Nanobody substitutions against a RidA family protein

The target is a RidA family protein from Formimonas warabiya.

Target sequence: MSIDPVTDELKPGTMKEEATLALDNLLKVVKGLGAAIEDVLFVNVYITDMKEFPEFNQVYTGIFKENPPARATLCVKELYGGLKIEITAIVAVDK

Starting nanobody, numbered sequentially like the target: EVQLVESGGGVVQPGGSLRLSCVASRIPLPFVRAAWYRQTPGNQRDWLATIFIVGNAFYADSVKGRFTVSRDNAKNTVYLQMNSLRPEDTALYYCRDSDFDYWGQGTLVTVSS

The two are predicted to dock like this:
Amino acid sequence: MSIDPVTDELKPGTMKEEATLALDNLLKVVKGLGAAIEDVLFVNVYITDMKEFPEFNQVYTGIFKENPPARATLCVKELYGGLKIEITAIVAVDK
Amino acid sequence: EVQLVESGGGVVQPGGSLRLSCVASRIPLPFVRAAWYRQTPGNQRDWLATIFIVGNAFYADSVKGRFTVSRDNAKNTVYLQMNSLRPEDTALYYCRDSDFDYWGQGTLVTVSS
């Protein structure tokens, strides 16, 4: 993935670049909901090459330290835009 | 109003070092992506580095290994440490809040004998 801060567009890059942007975007959403990182309950990780999981995981564990969310990691054939990784999450919010 | 103010530019010899600072008001820099750009006359602004909320930083190939971006959340300040400066690094250097597209006025770096 080439970082393009002008467009903020996610483009194919290294696993470190893609994982960084994906998790950074998740943090922005969590902040926008008025939630904390500890309110993330579940994370789905979709990866196109499981051999790159350790590189993703280095970024991931830097964010989710104590009491990490439940996680499922699936290897898929292809992701939109030729990306290596895509992440979704479930976040608890109090109303 | 939102303001980004760069400082630390100046004249330095090739091989020298400078540290640029970007101080923000009304932007909580620890919660946004911050970036450094530079511009020479008649050219578009070139991206140099971005530091993400997660703490990771990425660099353009032209400066990788020579420049380091960091931040001090207590001072609401982002830094660009520039080492091993070359004449082609002469430019006006800008910091940017990438989330809201705010720019500073720039600080001039001149690398010459």
């Amino acid at each position: 993935m080439s970082i393009d801060p002008v467009t903020d567009e996610l483009k194919p890059g290294t696993m470190k670049e893609e994982a960084t942007l994906a998790l950074d975007n998740l943090l922005k959403v969590v902040k926008g909901l008025g939630a904390a990182i500890e309110d993330v309950l579940f994370v789905n990780v979709y990866i196109t090459d499981m051999k790159e999981f350790p590189e993703f995981n280095q970024v991931y564990t830097g964010i989710f330290k104590e009491n990490p969310p439940a996680r499922a990691t699936l290897c898929v054939k292809e992701l939109y835009g030729g990306l290596k990784i895509e992440i979704t999450a479930i976040v608890a919010v109090d109303k | 109003e939102v303001q980004l103010v760069e400082s630390g530019g100046g004249v330095v010899q090739p091989g020298g070092s400078l540290r640029l600072s970007c101080v923000a008001s009304r932007i909580p820099l620890p919660f946004v992506r911050a970036a450094w750009y530079r511009q020479t006359p008649g050219n578009q602004r070139d991206w140099l580095a971005t530091i993400f909320i997660v703490g990771n930083a990425f660099y353009a190939d032209s400066v990788k290994g020579r420049f380091t971006v960091s931040r001090d959340n207590a001072k609401n300040t982002v830094y660009l440490q520039m080492n091993s400066l070359r004449p082609e690094d002469t430019a006006l250097y800008y910091c940017r809040d990438s989330d809201f597209d705010y720019w500073g006025q720039g600080t001039l770096v001149t690398v010459s004998s």

All structures and effects described here are computational predictions for the binding interface, not measurements.

Round 1 tries Ile53Thr + Ser98Ile on the starting nanobody, and predicted affinity is much lower. The binder's Ile53, in CDR2, lies against Asp24, Leu27 and Lys28 of a target helix, while Ser98 in CDR3 only grazes the target's Pro5. The variant cannot be placed reliably. Threonine may offer too little nonpolar surface, or isoleucine may fit poorly at 98. Neither is kept.

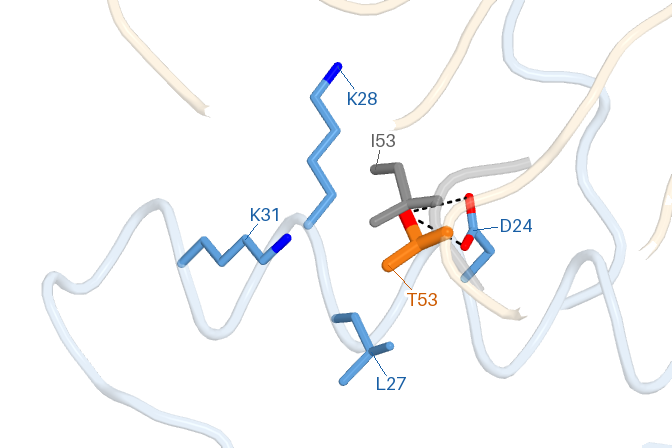
Ile53Thr beside target Asp24, Leu27, Lys28 and Lys31, with the old side chain in gray, the new one in orange and target residues in blue. Throughout, dashed lines are the polar contacts of just the one model drawn; only those that persist from model to model count as bonds in the text.

Round 2, Val54Thr + Phe58Asn, is expected to hurt badly. In CDR2, Val54 rests against target Leu23, Asp24, Leu27 and Ile63, and Phe58 covers target Ile3, Lys16, Glu17 and Thr20. Both substitutions put polar groups where hydrophobic ones were, which may explain why no dependable binding arrangement emerges. The starting sequence remains the working design.

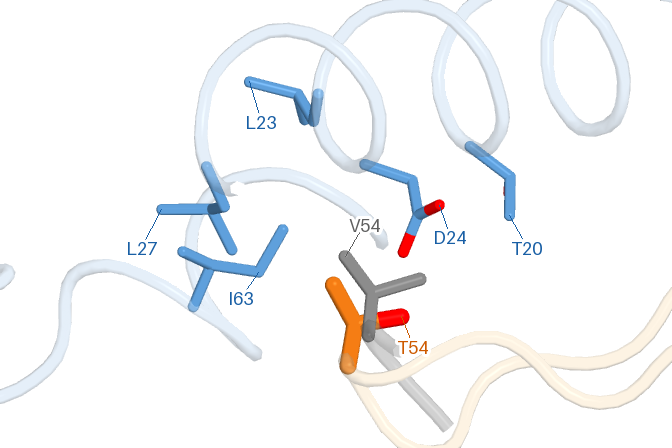
Val54Thr with target Thr20, Leu23, Asp24, Leu27 and Ile63.

Round 3 brings Pro30Asp + Ile53Phe, and predicted affinity is higher. Pro30 in CDR1 has no consistent contact, whereas aspartate forms a salt bridge with the target's Lys31. Phe53 keeps the backbone hydrogen bond to target Asp24 and lies along Leu27, Lys28 and now Lys31, where lysine's long hydrocarbon stem can support a ring. Contacts also rearrange near the target's N-terminus. Either substitution could supply the gain, and both enter the working design.

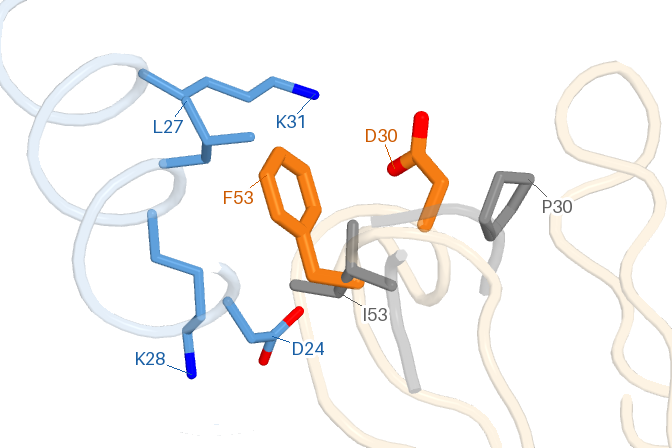
Ile53Phe and Pro30Asp with target Asp24, Leu27, Lys28 and Lys31.

In round 4, Phe52Leu alone lowers predicted affinity. The CDR2 phenylalanine spans target Val6, Thr7, Thr20, Leu21 and Asp24, but leucine reaches only the last two. The binder shifts, its Arg33 leaves target Thr7, and its Tyr37 leaves Ser2 and Ile3. The smaller side chain seems to give up packing with nothing in return, and Phe52 stays.

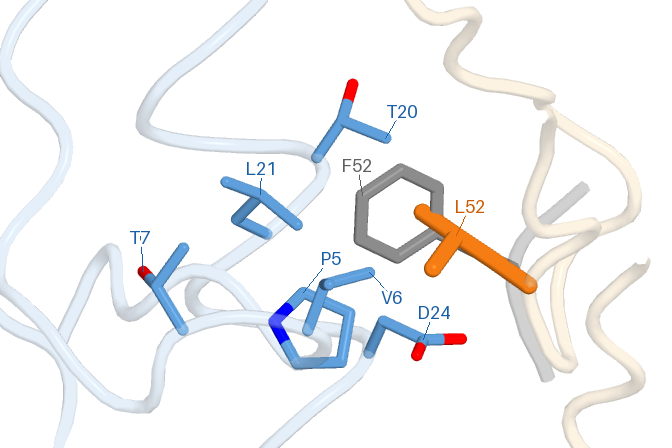
Phe52Leu with target Pro5, Val6, Thr7, Thr20, Leu21 and Asp24.

Round 5 combines Phe52Leu + Val54Ile + Ser98Val, and the set is expected to help. Leu52 again touches only target Leu21 and Asp24, and the binder again shifts. Ile54 now sits against target Thr20 and Ile63, retaining the backbone hydrogen bond to Asp24. Val98 exchanges serine's hydrogen bond to target Asp4 for nonpolar contact with Pro5 and Val6 in the same loop. The binder's Arg33 gains packing against Pro5 and Lys28, and its Asp30 gains a backbone hydrogen bond to Lys31. Since leucine alone is unfavorable, the benefit presumably depends on one or both of its partners. All three carry forward.

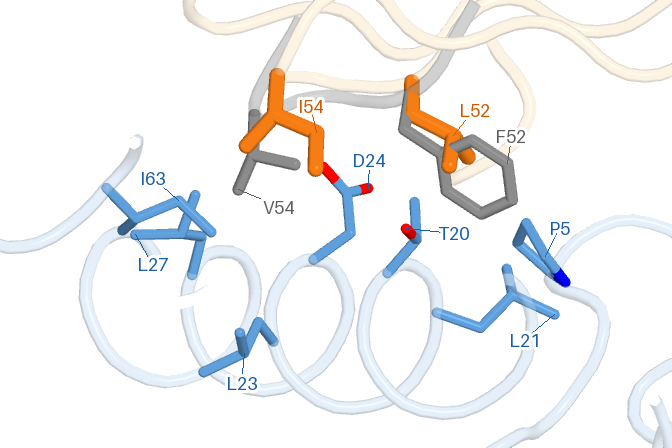
Phe52Leu and Val54Ile with target Pro5, Thr20, Leu21, Leu23, Asp24, Leu27 and Ile63.

With Val32Leu in round 6, predicted affinity is higher. Neither side chain at this CDR1 position makes lasting contact with the target, so the contacts do not explain the gain. Leucine might help support the loop from within the nanobody. It joins the working design.

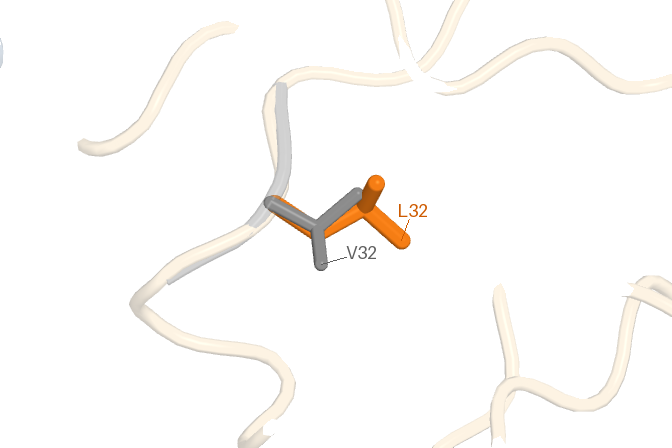
Val32Leu, with no target residue near enough to be drawn.

Round 7 tests Phe31Tyr, which leaves predicted affinity essentially unchanged. Either ring in CDR1 leans on the target's Lys31, and the added hydroxyl finds no evident partner. The working design keeps phenylalanine.

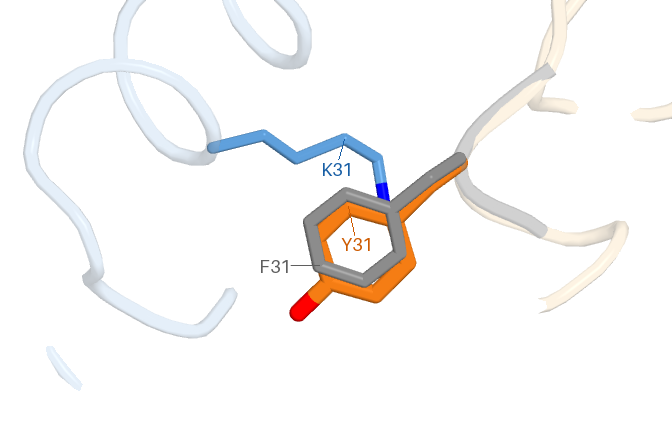
The binder's Phe31Tyr beside the target's Lys31.

Round 8, Asp30Asn + Arg96Ser, is expected to hurt. Asn30 preserves the backbone hydrogen bond to target Lys31, though the binder's Phe31 no longer rests on that lysine. In CDR3, Arg96 just brushes target Val6, and serine makes no regular contact. The cost could come from the lost packing or from removing either charge. Both substitutions are dropped.

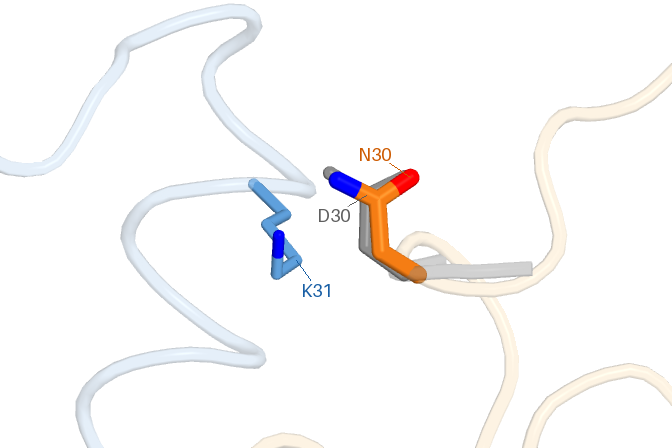
Asp30Asn beside target Lys31.

Round 9 introduces Phe31Asp + Asn56Val and gives higher predicted affinity. The binder's Asp31 replaces ring packing with a salt bridge to the target's Lys31, pairing opposite charges. In CDR2, Val56 touches target Thr20 as asparagine did, but offers a nonpolar surface suited to threonine's methyl group. Their separate contributions are unknown, and both are adopted.

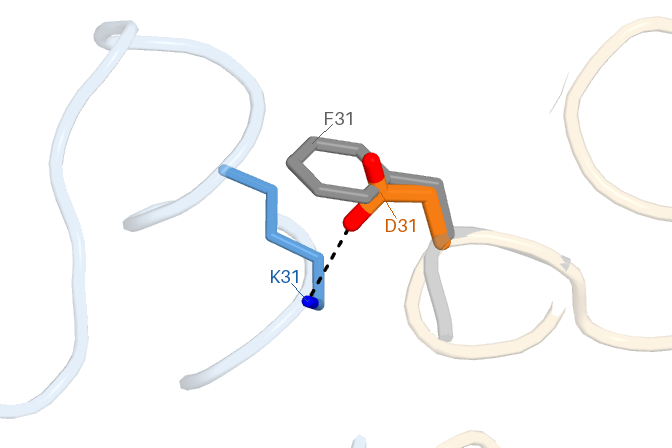
The binder's Phe31Asp beside the target's Lys31.

For Leu52Tyr + Phe53Trp in round 10, predicted affinity is far lower. In the working design, Leu52 fits against target Leu21 and Asp24, while Phe53 runs along the helix from Asp24 to Lys31. The variant has no trustworthy placement. Enlarging two adjacent side chains may crowd this surface, and the pair is set aside.

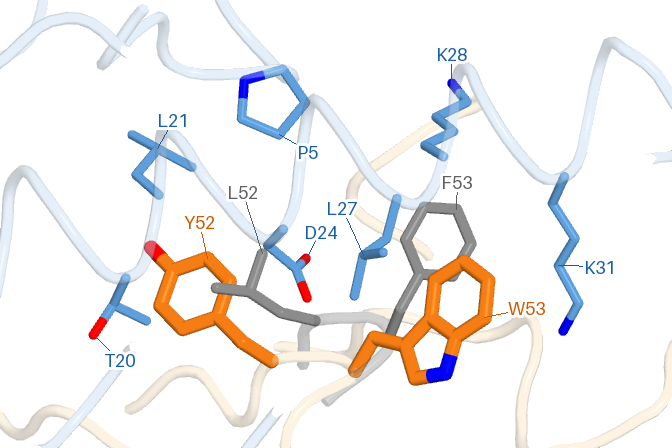
Phe53Trp and Leu52Tyr with target Pro5, Thr20, Leu21, Asp24, Leu27, Lys28 and Lys31.

Round 11 makes Phe53Ile + Val56Leu + Val98Ser, which is expected to hurt substantially. Ile53 touches the same target residues as phenylalanine, and Leu56 still meets Thr20. The clearest losses are at Ser98, which leaves target Val6 and hardly reaches Pro5, and at Asp30, whose backbone hydrogen bond to target Lys31 disappears. Weaker packing on the target loop is a plausible cause, although poorer fit at 53 or 56 could contribute. None is retained.

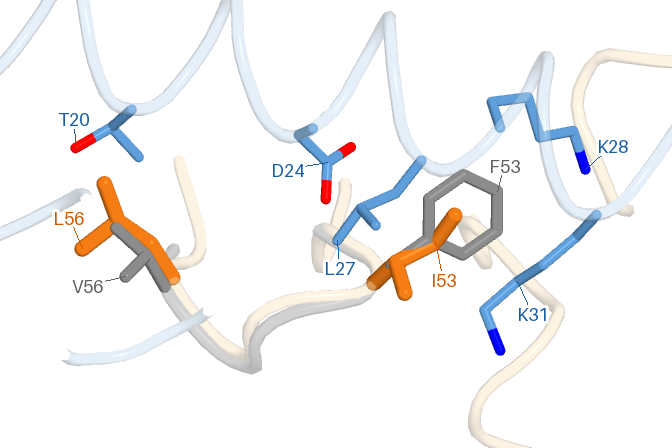
Phe53Ile and Val56Leu with target Thr20, Asp24, Leu27, Lys28 and Lys31.

In round 12, Asp30Glu + Leu52His + Asp99Leu sharply lowers predicted affinity. The binding arrangement becomes too uncertain for new contacts to be read. Leucine at 99 in CDR3 cannot make aspartate's salt bridge to target Lys28, histidine brings a polar ring to the site beside target Leu21, and glutamate lengthens the side chain near Lys31. Any of these could matter, and the working design stands.

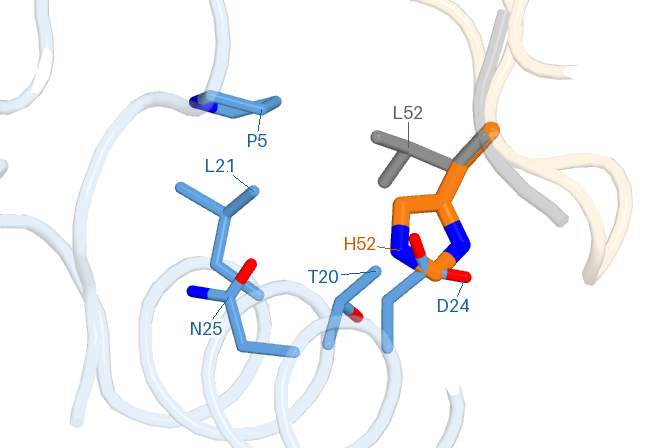
Leu52His, laid onto the working design's pose, with target Pro5, Thr20, Leu21, Asp24 and Asn25.

Round 13 tries Ile54Val + Val98Ile + Asp99Leu, and predicted affinity is much lower, with no credible placement on the target. The set shortens the side chain facing target Thr20 and Ile63, enlarges the one on Pro5 and Val6, and removes the acidic partner of Lys28. Leu99 is shared with round 12 and Ile98 with round 1, making both suspect without isolating either. All three are discarded.

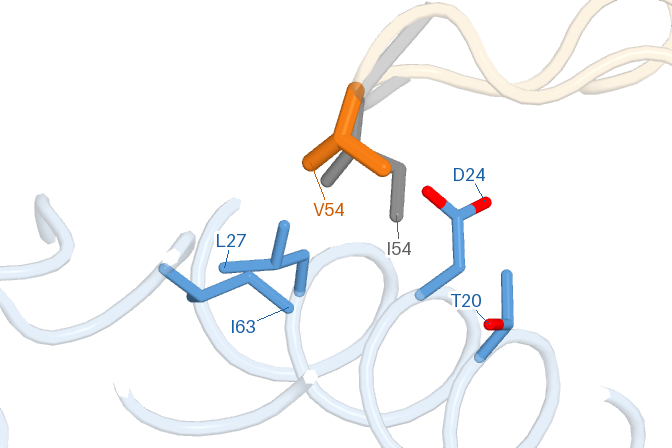
Ile54Val, laid onto the working design's pose, with target Thr20, Asp24, Leu27 and Ile63.

Round 14, Arg33Pro + Phe58Met, is expected to hurt severely. Arg33 in CDR1 forms a salt bridge with target Asp24, hydrogen bonds to Asn25, and lies against Pro5 and Lys28. Phe58 by now rests on target Asp4. The variant finds no reliable binding position. Proline cannot supply arginine's polar interactions and constrains the backbone, making it the likelier cause, though methionine is not tested separately. Neither carries forward.

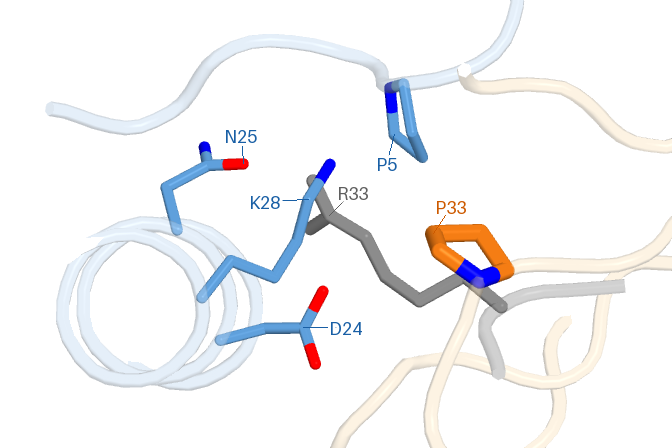
Arg33Pro with target Pro5, Asp24, Asn25 and Lys28.

Round 15 applies Phe53Tyr + Phe58Asn + Phe100Leu, and predicted affinity is lower. Tyr53 reproduces phenylalanine's contacts along the target helix. Asn58 loses the contact with target Asp4, and position 100 in CDR3 has no stable target contact with either residue. The loss at 58 is the visible difference, but the new hydroxyl or a change within CDR3 may also count. The three phenylalanines stay.

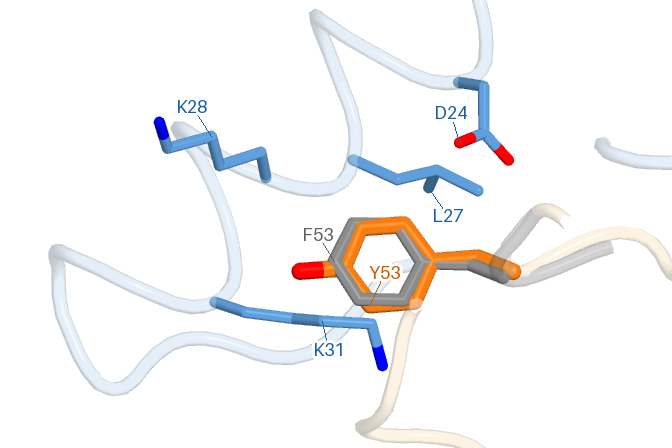
Phe53Tyr with target Asp24, Leu27, Lys28 and Lys31.

In round 16, Arg33Lys by itself gives far lower predicted affinity. Although the positive charge remains, the variant cannot be positioned with confidence. Arginine's flat guanidinium group reaches farther and offers more hydrogen bond donors than lysine's amine, which probably lets it engage target Asp24 and Asn25 together. That reading also fits the proline variant, and Arg33 is retained.

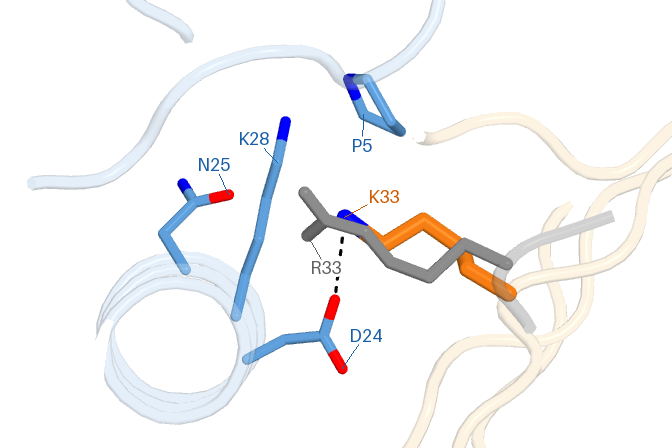
Arg33Lys with target Pro5, Asp24, Asn25 and Lys28.

Round 17 tests Phe53Trp alone, and it is expected to hurt greatly. Tryptophan keeps the backbone hydrogen bond to target Asp24 and still touches Leu27 and Lys31, but loses packing against Asp24 and Lys28. A new contact between the binder's Ile54 and Asp24 does not compensate. The larger ring seems to sit poorly along the helix, which may also account for much of round 10. Phe53 remains.

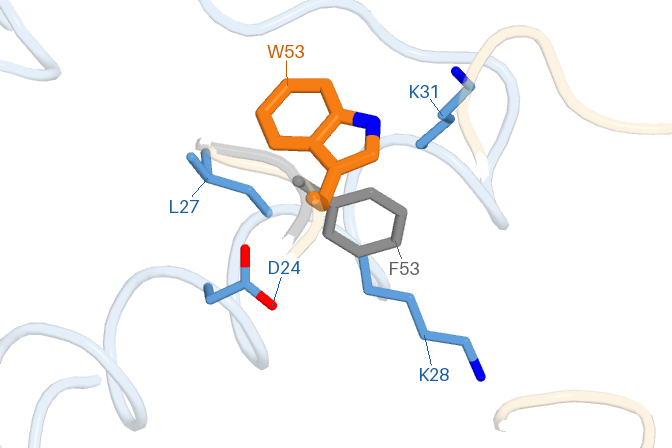
Phe53Trp with target Asp24, Leu27, Lys28 and Lys31.

With Asp30Ser in round 18, predicted affinity is about the same. Serine preserves the hydrogen bond to target Lys31, which uses the binder's backbone. A charge at 30 appears dispensable here, perhaps because the binder's Asp31 already pairs with that lysine. The working design keeps Asp30.

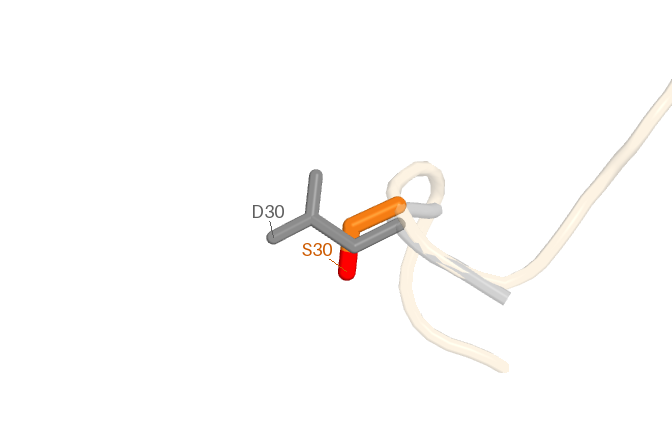
Asp30Ser, with no target residue near enough to be drawn.

The best design overall is the working design from round 9, carrying Pro30Asp + Phe31Asp + Val32Leu + Phe52Leu + Ile53Phe + Val54Ile + Asn56Val + Ser98Val. Its predicted affinity is far higher than that of the starting nanobody, and its interface is modelled with confidence.

Final sequence: EVQLVESGGGVVQPGGSLRLSCVASRIPLDDLRAAWYRQTPGNQRDWLATILFIGVAFYADSVKGRFTVSRDNAKNTVYLQMNSLRPEDTALYYCRDVDFDYWGQGTLVTVSS

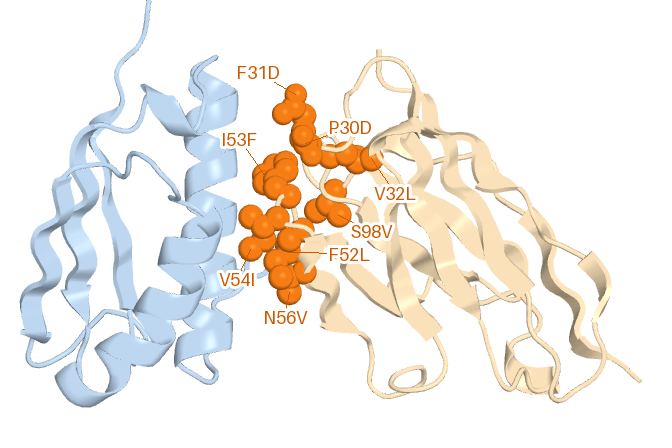
The whole final complex, with the target in pale blue, the binder in pale orange and side chains that differ from the start as orange spheres.

The predictions favor a binder that combines fitted hydrophobic side chains with complementary charges along the target helix from Thr20 to Lys31. The clearest preferences are arginine at binder position 33, engaging target Asp24 and Asn25, and phenylalanine at 53, lying across Leu27, Lys28 and Lys31. Aspartates at binder positions 31 and 99 pair with target Lys31 and Lys28, respectively, though neither is tested alone.

Around this center, the favored binder places Ile54 against target Thr20 and Ile63, Val56 against Thr20, and Leu52 against Leu21, the last being favorable only alongside the substitutions at 54 and 98. Binder Val98, Trp47 and Thr50 cover the target loop at Pro5 and Val6, with Phe58 on Asp4. Leucine is preferred to valine at binder position 32 despite making no steady contact, and position 30 tolerates serine.

The predictions argue most directly against lysine at binder position 33 and tryptophan at 53. With less certainty, because they come in combinations, they also disfavor proline at 33, more polar residues at 52, 53, 54 and 58, serine at 96, isoleucine or serine at 98, and loss of the acid at 99.